Designing a nanobody against the gliding motility lipoprotein GldH

The starting design was a 120-residue nanobody modelled against GldH from Bacteroidales, where it sat across several strands and an adjoining loop.

Target sequence: MKRMVSMKLRTTLLTGLTVILFAACDGRVVYDENKKVDSEKWDMNDKLFYEVDIRDTAAKYKVAVNVRNSTDYPYSNVYFFMNTILPDGSLTRRDTIECYLAYPDGTWKGKGSSKIKDNRFWIAKNVRFEQKGRYVFELYQATSDTLLKGIMDVGLHIEYQN

Starting nanobody: QVQLQESGGGLVQAGGSLRLSCAASGSISDFWLVGWYRQAPGKQRELVAHSIYDILSSYADSVKGRFTISRDNAKNTVYLQMNSLKPEDTAVYYCNAKRVGDSGERLDYWGQGTQVTVSS

A model of the two together, with the target as the first chain:
């Protein structure tokens, strides 16, 4: 004879526990996506876009740019322009971001192989997003080279600030 | 300077469809925002739909599921497909487009509007 009532009660309890566990596992990271660029000639007009859904306008966040560079990259630093397009369609003031890929002595800061280095640069901390909804972050290279060599991937990372 | 010209408005019965077009006199590929607004007599202009590049479209609650914004960058044209039209959709519809100029200035362009009238 089947005990349908006890099976439904256990299933409901397990479903509730599973939801809590999944929320705890994803609680800090809001967004992390990396995009490939043309590492032989990243044109300054070739923009990267990151769509981020922000639901908690009372929370504080921190924001990073991820950069994967080739060790053939000719400079110690890289510049980016970043704009943010708000859910209401308005565009923020353009930010200039400088990231140092190498120490002053020329050694690479990033981690990885002898040919490829991965970096994370925290560009903003203690940030609040005042509008609920989908934001678009627009990011492009801002060096003096119209066609930039040696950058392979660029990402955006957003997490809750403790 | 970019000029925007709307077309495709007119008189339509409730439940019908219309497709509005907004032809730009120049490239729209660098516009971070294109959108449609509407203004009924005696009311304020309201957002209907906007498109952030080719990435994300947003809609007013009153039109979600019935209207679709799109853009064709090759033709420098923005569209608004309007289905299941209701008398309350009657308004002048305006095309809007926004870009950043070569010196970093914010440039905001508007069409002259096209009338949409939905009869019961």

Every statement about binding here came from a prediction of the interface, so structures and outcomes alike were computed rather than measured. Numbering runs sequentially along each chain and follows no antibody scheme.

CDR2 covered the strands, with binder I52, Y53, I55 and L56 spread over target F49, I85, R134, V136 and E138. Nearby, binder H50 touched target D88, while W32 and L33 of CDR1 met target I85, G89 and L91. CDR3 reached the target loop through R106.

1. The first trial combined S58Y in CDR2 with R106P in CDR3. S58 had no lasting contact, while R106 hydrogen-bonded to the backbone of target L91 and T92. The pair gave a predicted gain and was kept. The pose shifted, placing Y58 against target R134, P106 against target T92 and R93, and framework residues against the loop. Proline may have stiffened CDR3 in a useful shape, but this trial could not separate the changes.

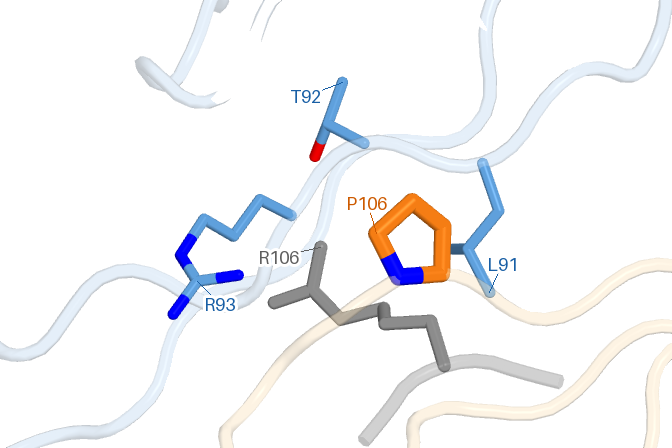
R106P near target L91, T92 and R93, with the old binder overlaid on the new pose, the old side chain gray, the new one orange and target residues blue. In every panel, a dashed line is a polar contact in that particular model; the text follows the consensus of the predictions, so the two can differ.

2. I52L altered a CDR2 residue that now lay against target F49, I85 and V136. The change was predicted to be beneficial and was carried forward. L52 retained only F49, and binder Y37 lost a hydrogen bond to target G89, so the contacts did not explain the gain.

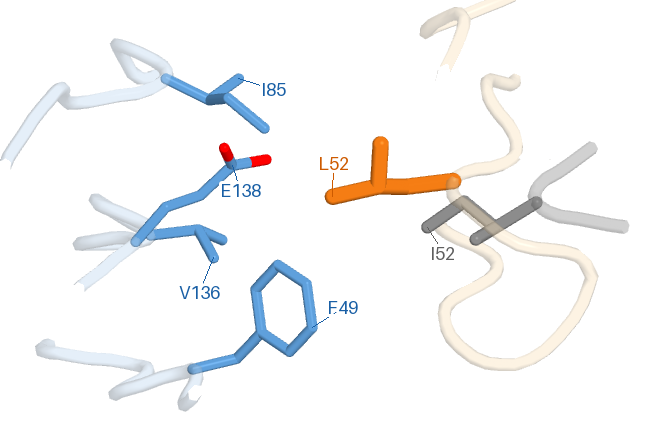
I52L among target F49, I85, V136 and E138.

3. V100A and E105L changed CDR3, where V100 rested on target L91 and R94 and E105 grazed R93. A large predicted loss followed. A100 scarcely reached the target, although L105 settled against R93. Lost valine packing or the removal of an acid near two arginines could have been responsible.

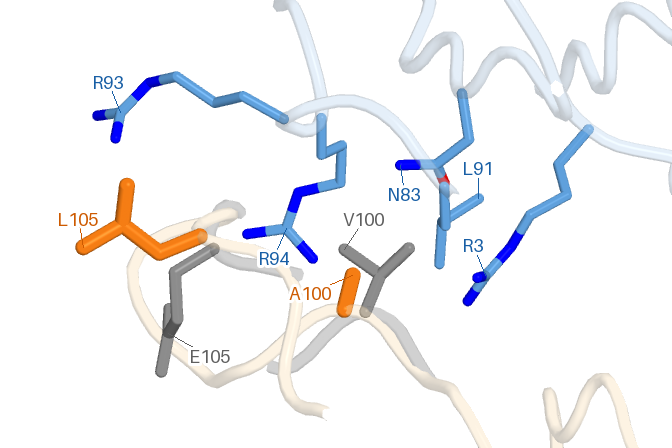
V100A and E105L with target N83, L91, R93 and R94.

4. G101D and S103E added acids to CDR3, where G101 had brushed target R94 and S103 both R93 and R94. The pair was computed to be unfavorable. Both new residues stayed marginal, though binder E105 gained a salt bridge to target R93. Placing opposite charges nearby was apparently not enough.

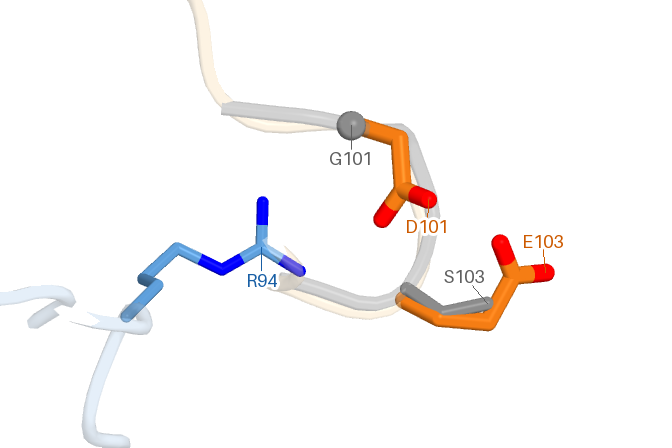
G101D and S103E beside target R94.

5. S103E returned, this time with W32V in CDR1. W32 no longer held a steady contact, and S103 lightly touched target R93 and R94. Predicted to be helpful, both changes entered the best design so far. V32 packed against target L91, E103 made a backbone hydrogen bond with R93, and binder Y53 regained its hydrogen bond to target E138. A compact hydrophobic residue may have suited L91, although neither change was tested alone.

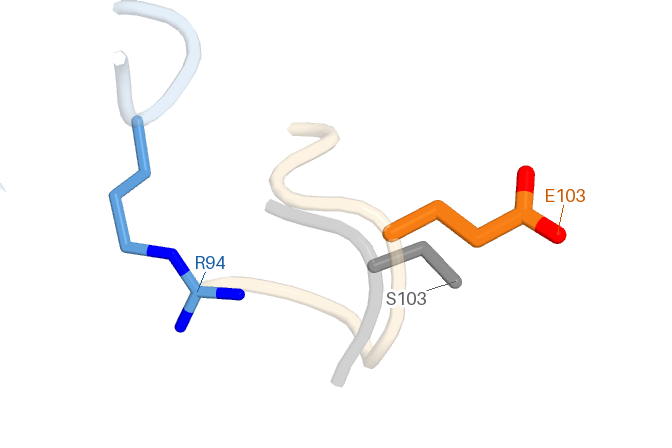
S103E beside target R94.

6. V100N and G104Q introduced amides. V100 lay against target R94, and G104 shared a backbone-to-backbone hydrogen bond with it. The result was a predicted loss. Those contacts survived, while N100 added a hydrogen bond to target N83 and Q104 leaned on R93 and R94. Stripping water from the amides, or losing glycine's flexibility, may have outweighed the additions.

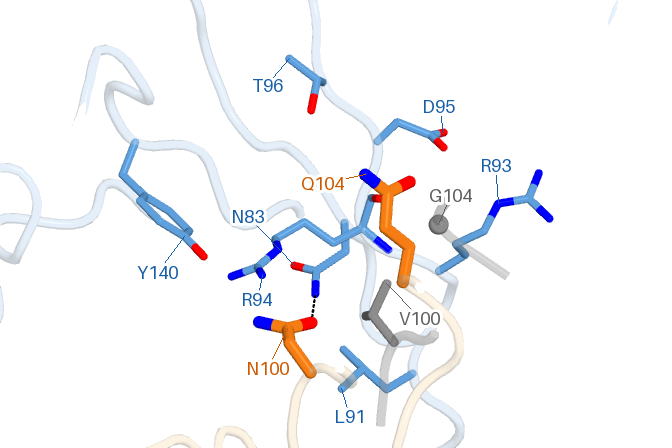
V100N and G104Q with target N83, L91, R93 and R94.

7. V100L enlarged the residue resting on target R94, and E105D shortened the one skimming R93. Together they were predicted to be neutral and were not kept. L100 also reached target N83 and L91, while D105 remained peripheral. Position 100 seemed to have room for a larger aliphatic group.

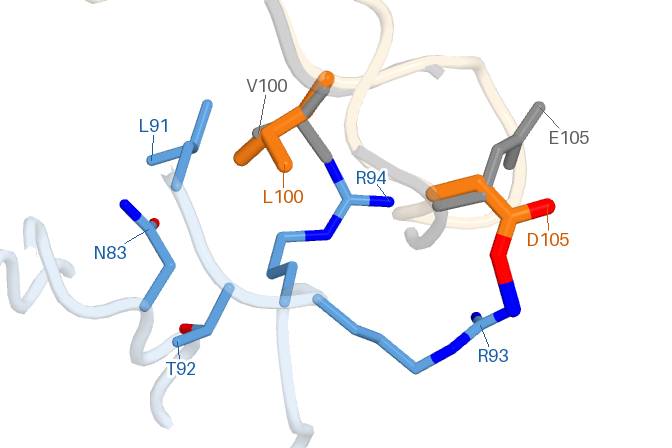
V100L and E105D with target N83, L91, R93 and R94.

8. V32Y put an aromatic ring in place of the valine touching target L91. It was predicted to be strongly deleterious. No reliable pose emerged, so new contacts could not be read. Tyrosine may have fitted poorly beside the loop, but size alone was an incomplete explanation, since earlier designs had accommodated tryptophan.

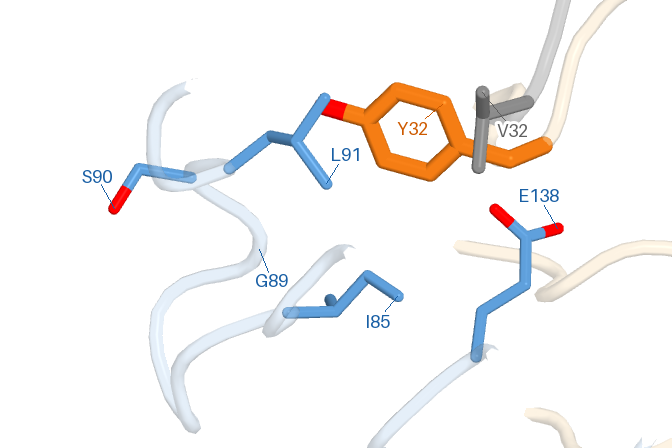
V32Y near target I85, G89, S90 and L91.

9. K98G and P106S changed both ends of CDR3. K98 lay along target G89, S90 and L91, and P106 along L91, T92 and R93. This brought a large predicted loss, and the binder could not be placed with confidence. Both changes probably removed packing surface and loosened the backbone, in unknown proportions.

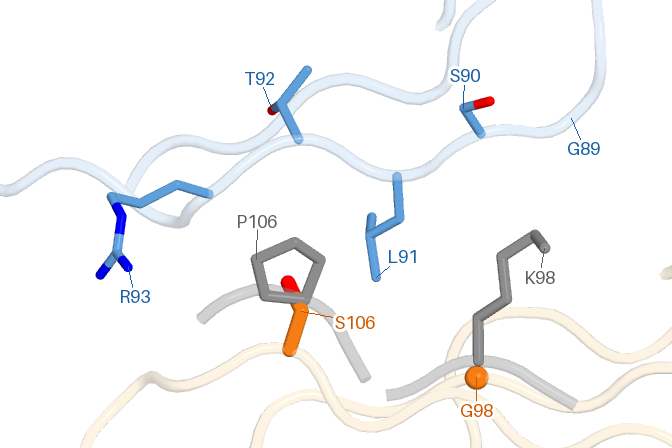
K98G and P106S overlaid on the earlier pose, along target G89 to R93.

10. L52Y replaced the leucine against target F49. The change was predicted to be harmful. Y52 touched target F49, I85 and E138 and hydrogen-bonded to E138, but binder Y53 lost its packing there. The neighboring tyrosines may have competed for the same glutamate.

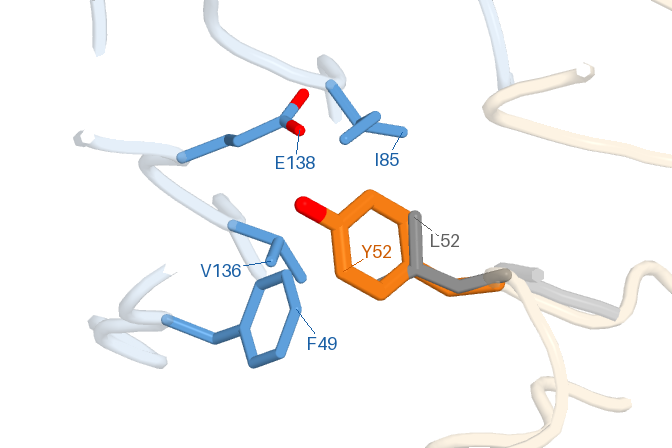
L52Y among target F49, I85, V136 and E138.

11. I55W and G101W introduced tryptophans where I55 met target F49 and G101 grazed R94. They were computed to be unfavorable. W55 still touched only F49, W101 made a backbone hydrogen bond with R94, and binder E105 paired with target R93. The rings found no new partners, and replacing glycine may have strained CDR3.

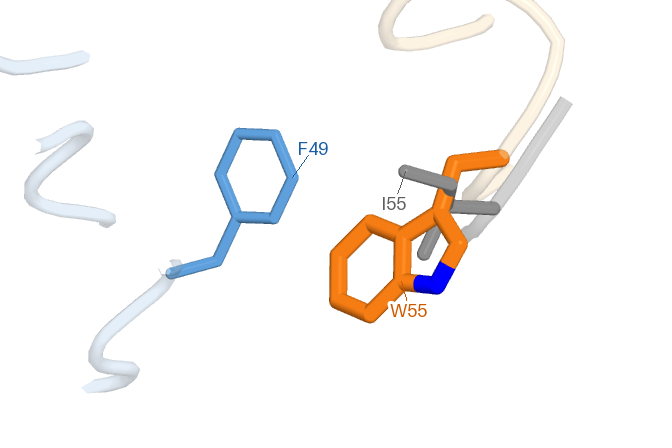
I55W beside target F49.

12. Y58S restored the original serine where tyrosine rested on target R134. The reversal was predicted to be harmless, though Y58 was retained. S58 hydrogen-bonded to R134, perhaps compensating for the ring. This suggested that R106P had mattered more in the first trial, although the background had since changed.

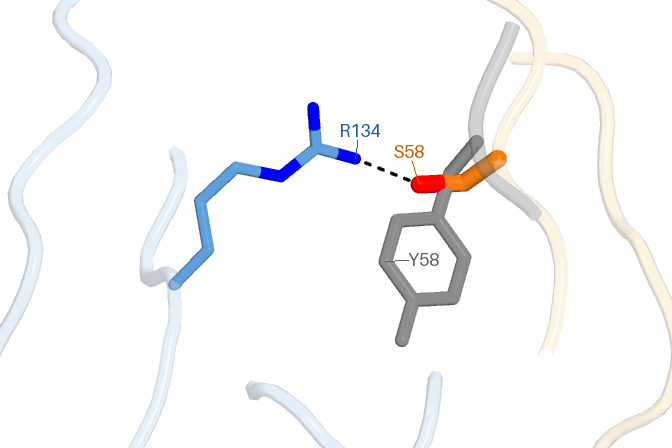
Y58S beside target R134.

13. G101K and G104D put charges near target R94, which G101 brushed and G104 held through a backbone hydrogen bond. The outcome was a predicted loss. D104 kept that bond and added a salt bridge to R94, binder E105 bridged to target R93, and K101 made little contact. Every variant replacing either glycine had fared worse, hinting that backbone freedom mattered, though each carried two changes.

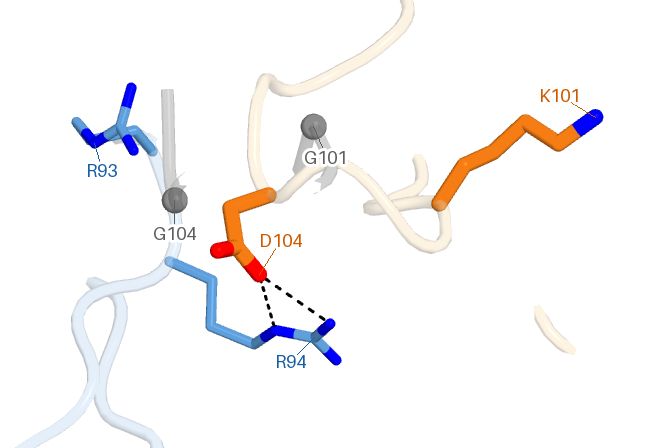
G101K and G104D with target R93 and R94.

14. Y53R and Y58N replaced two CDR2 tyrosines. Y53 touched target K47 and F49 and hydrogen-bonded to E138, while Y58 lay on R134. The pair was predicted to be neutral and was set aside. R53 formed a salt bridge with E138 but left F49 and sat near the positive K47, effects that may have cancelled. N58 hydrogen-bonded to R134.

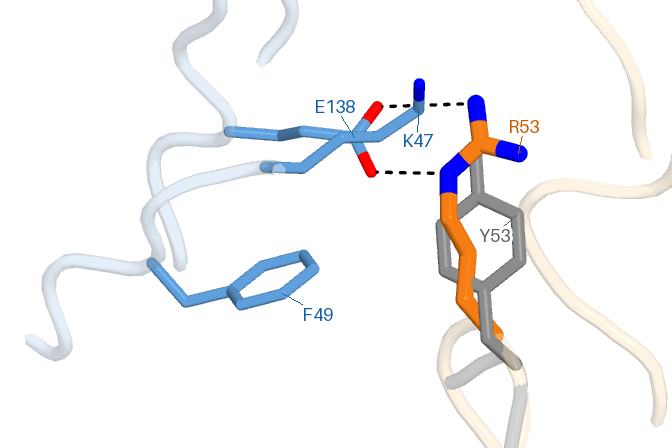
Y53R with target K47, F49 and E138.

15. Y58N was then made alone, again replacing the ring on target R134. There was neither a predicted gain nor a loss, and tyrosine stayed. N58 hydrogen-bonded to R134 as serine had, suggesting that a polar contact served about as well as packing.

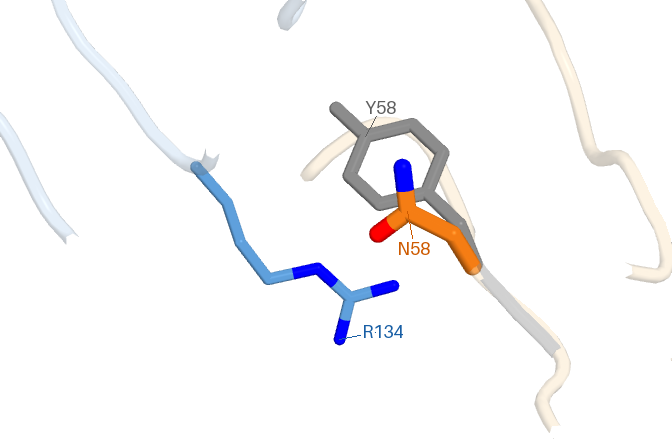
Y58N beside target R134, with the old binder overlaid on the new pose.

16. L56E and D102N changed a leucine against target E51 and an aspartate just reaching R94. Predicted to be neutral, they left the best design so far unchanged. E56 gained a salt bridge to target R134, possibly offset by repulsion from E51, and N102 made a backbone hydrogen bond with R94.

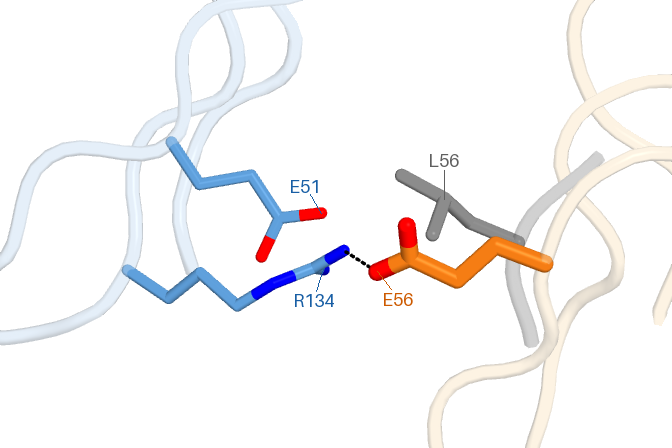
L56E with target E51 and R134.

17. Y58W and K98F altered the residues lying on target R134 and on G89 to L91, respectively. The combination was computed to be highly unfavorable, and it yielded no dependable pose. Suspicion fell on K98F, because position 58 had been tolerant and the other variant lacking K98 had also lost its pose. A poor fit of tryptophan could not be excluded.

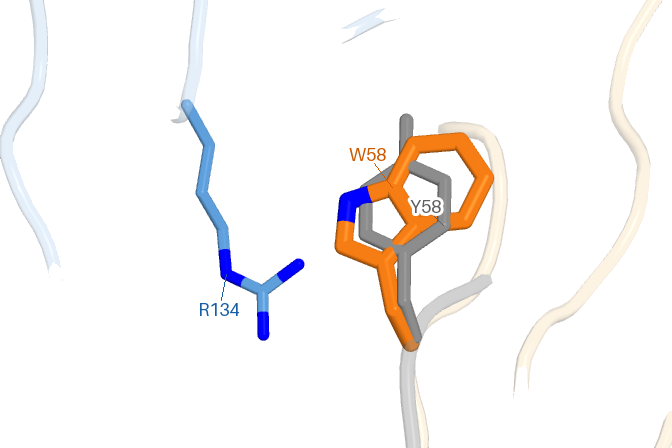
Y58W overlaid on the earlier pose, beside target R134.

The best design overall came from trial 5 and carried W32V, I52L, S58Y, S103E and R106P, a large predicted gain over the start.

Final nanobody: QVQLQESGGGLVQAGGSLRLSCAASGSISDFVLVGWYRQAPGKQRELVAHSLYDILSYYADSVKGRFTISRDNAKNTVYLQMNSLKPEDTAVYYCNAKRVGDEGEPLDYWGQGTQVTVSS

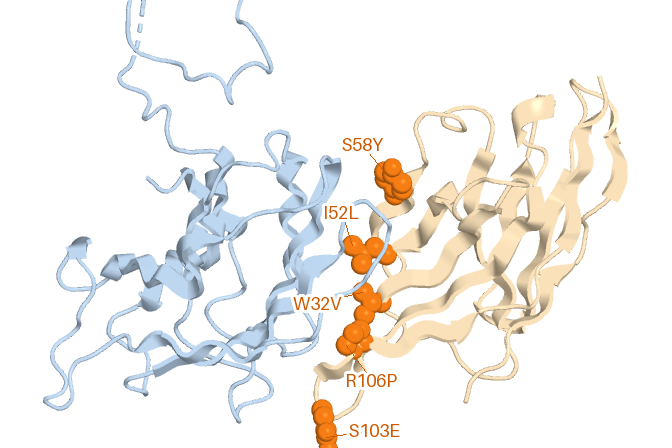
The final complex, with the target pale blue, the binder pale orange and side chains that differ from the start as orange spheres.

The predictions favored a binder that covered both the GldH loop from D88 to R94 and the neighboring strands. Along the loop, they favored a compact valine at binder position 32, lysine at 98 and proline at 106, all gathered around target L91. An aliphatic valine or leucine at 100 lay against target R94, while binder E103 and G104 supplied backbone hydrogen bonds. On the strands, they favored leucine at 52 and isoleucine at 55 against target F49, with tyrosine or arginine at 53 donating to target E138. Position 58 accepted tyrosine, serine or asparagine beside target R134.

The clearest things to avoid were tyrosines at 32 and 52. Paired changes also argued, less directly, against replacing K98, P106 or the glycines at 101 and 104, and against a small or polar residue at 100. Extra salt bridges to the target's arginines never came with a predicted gain, so fit and loop shape appeared to matter more than added charge pairs.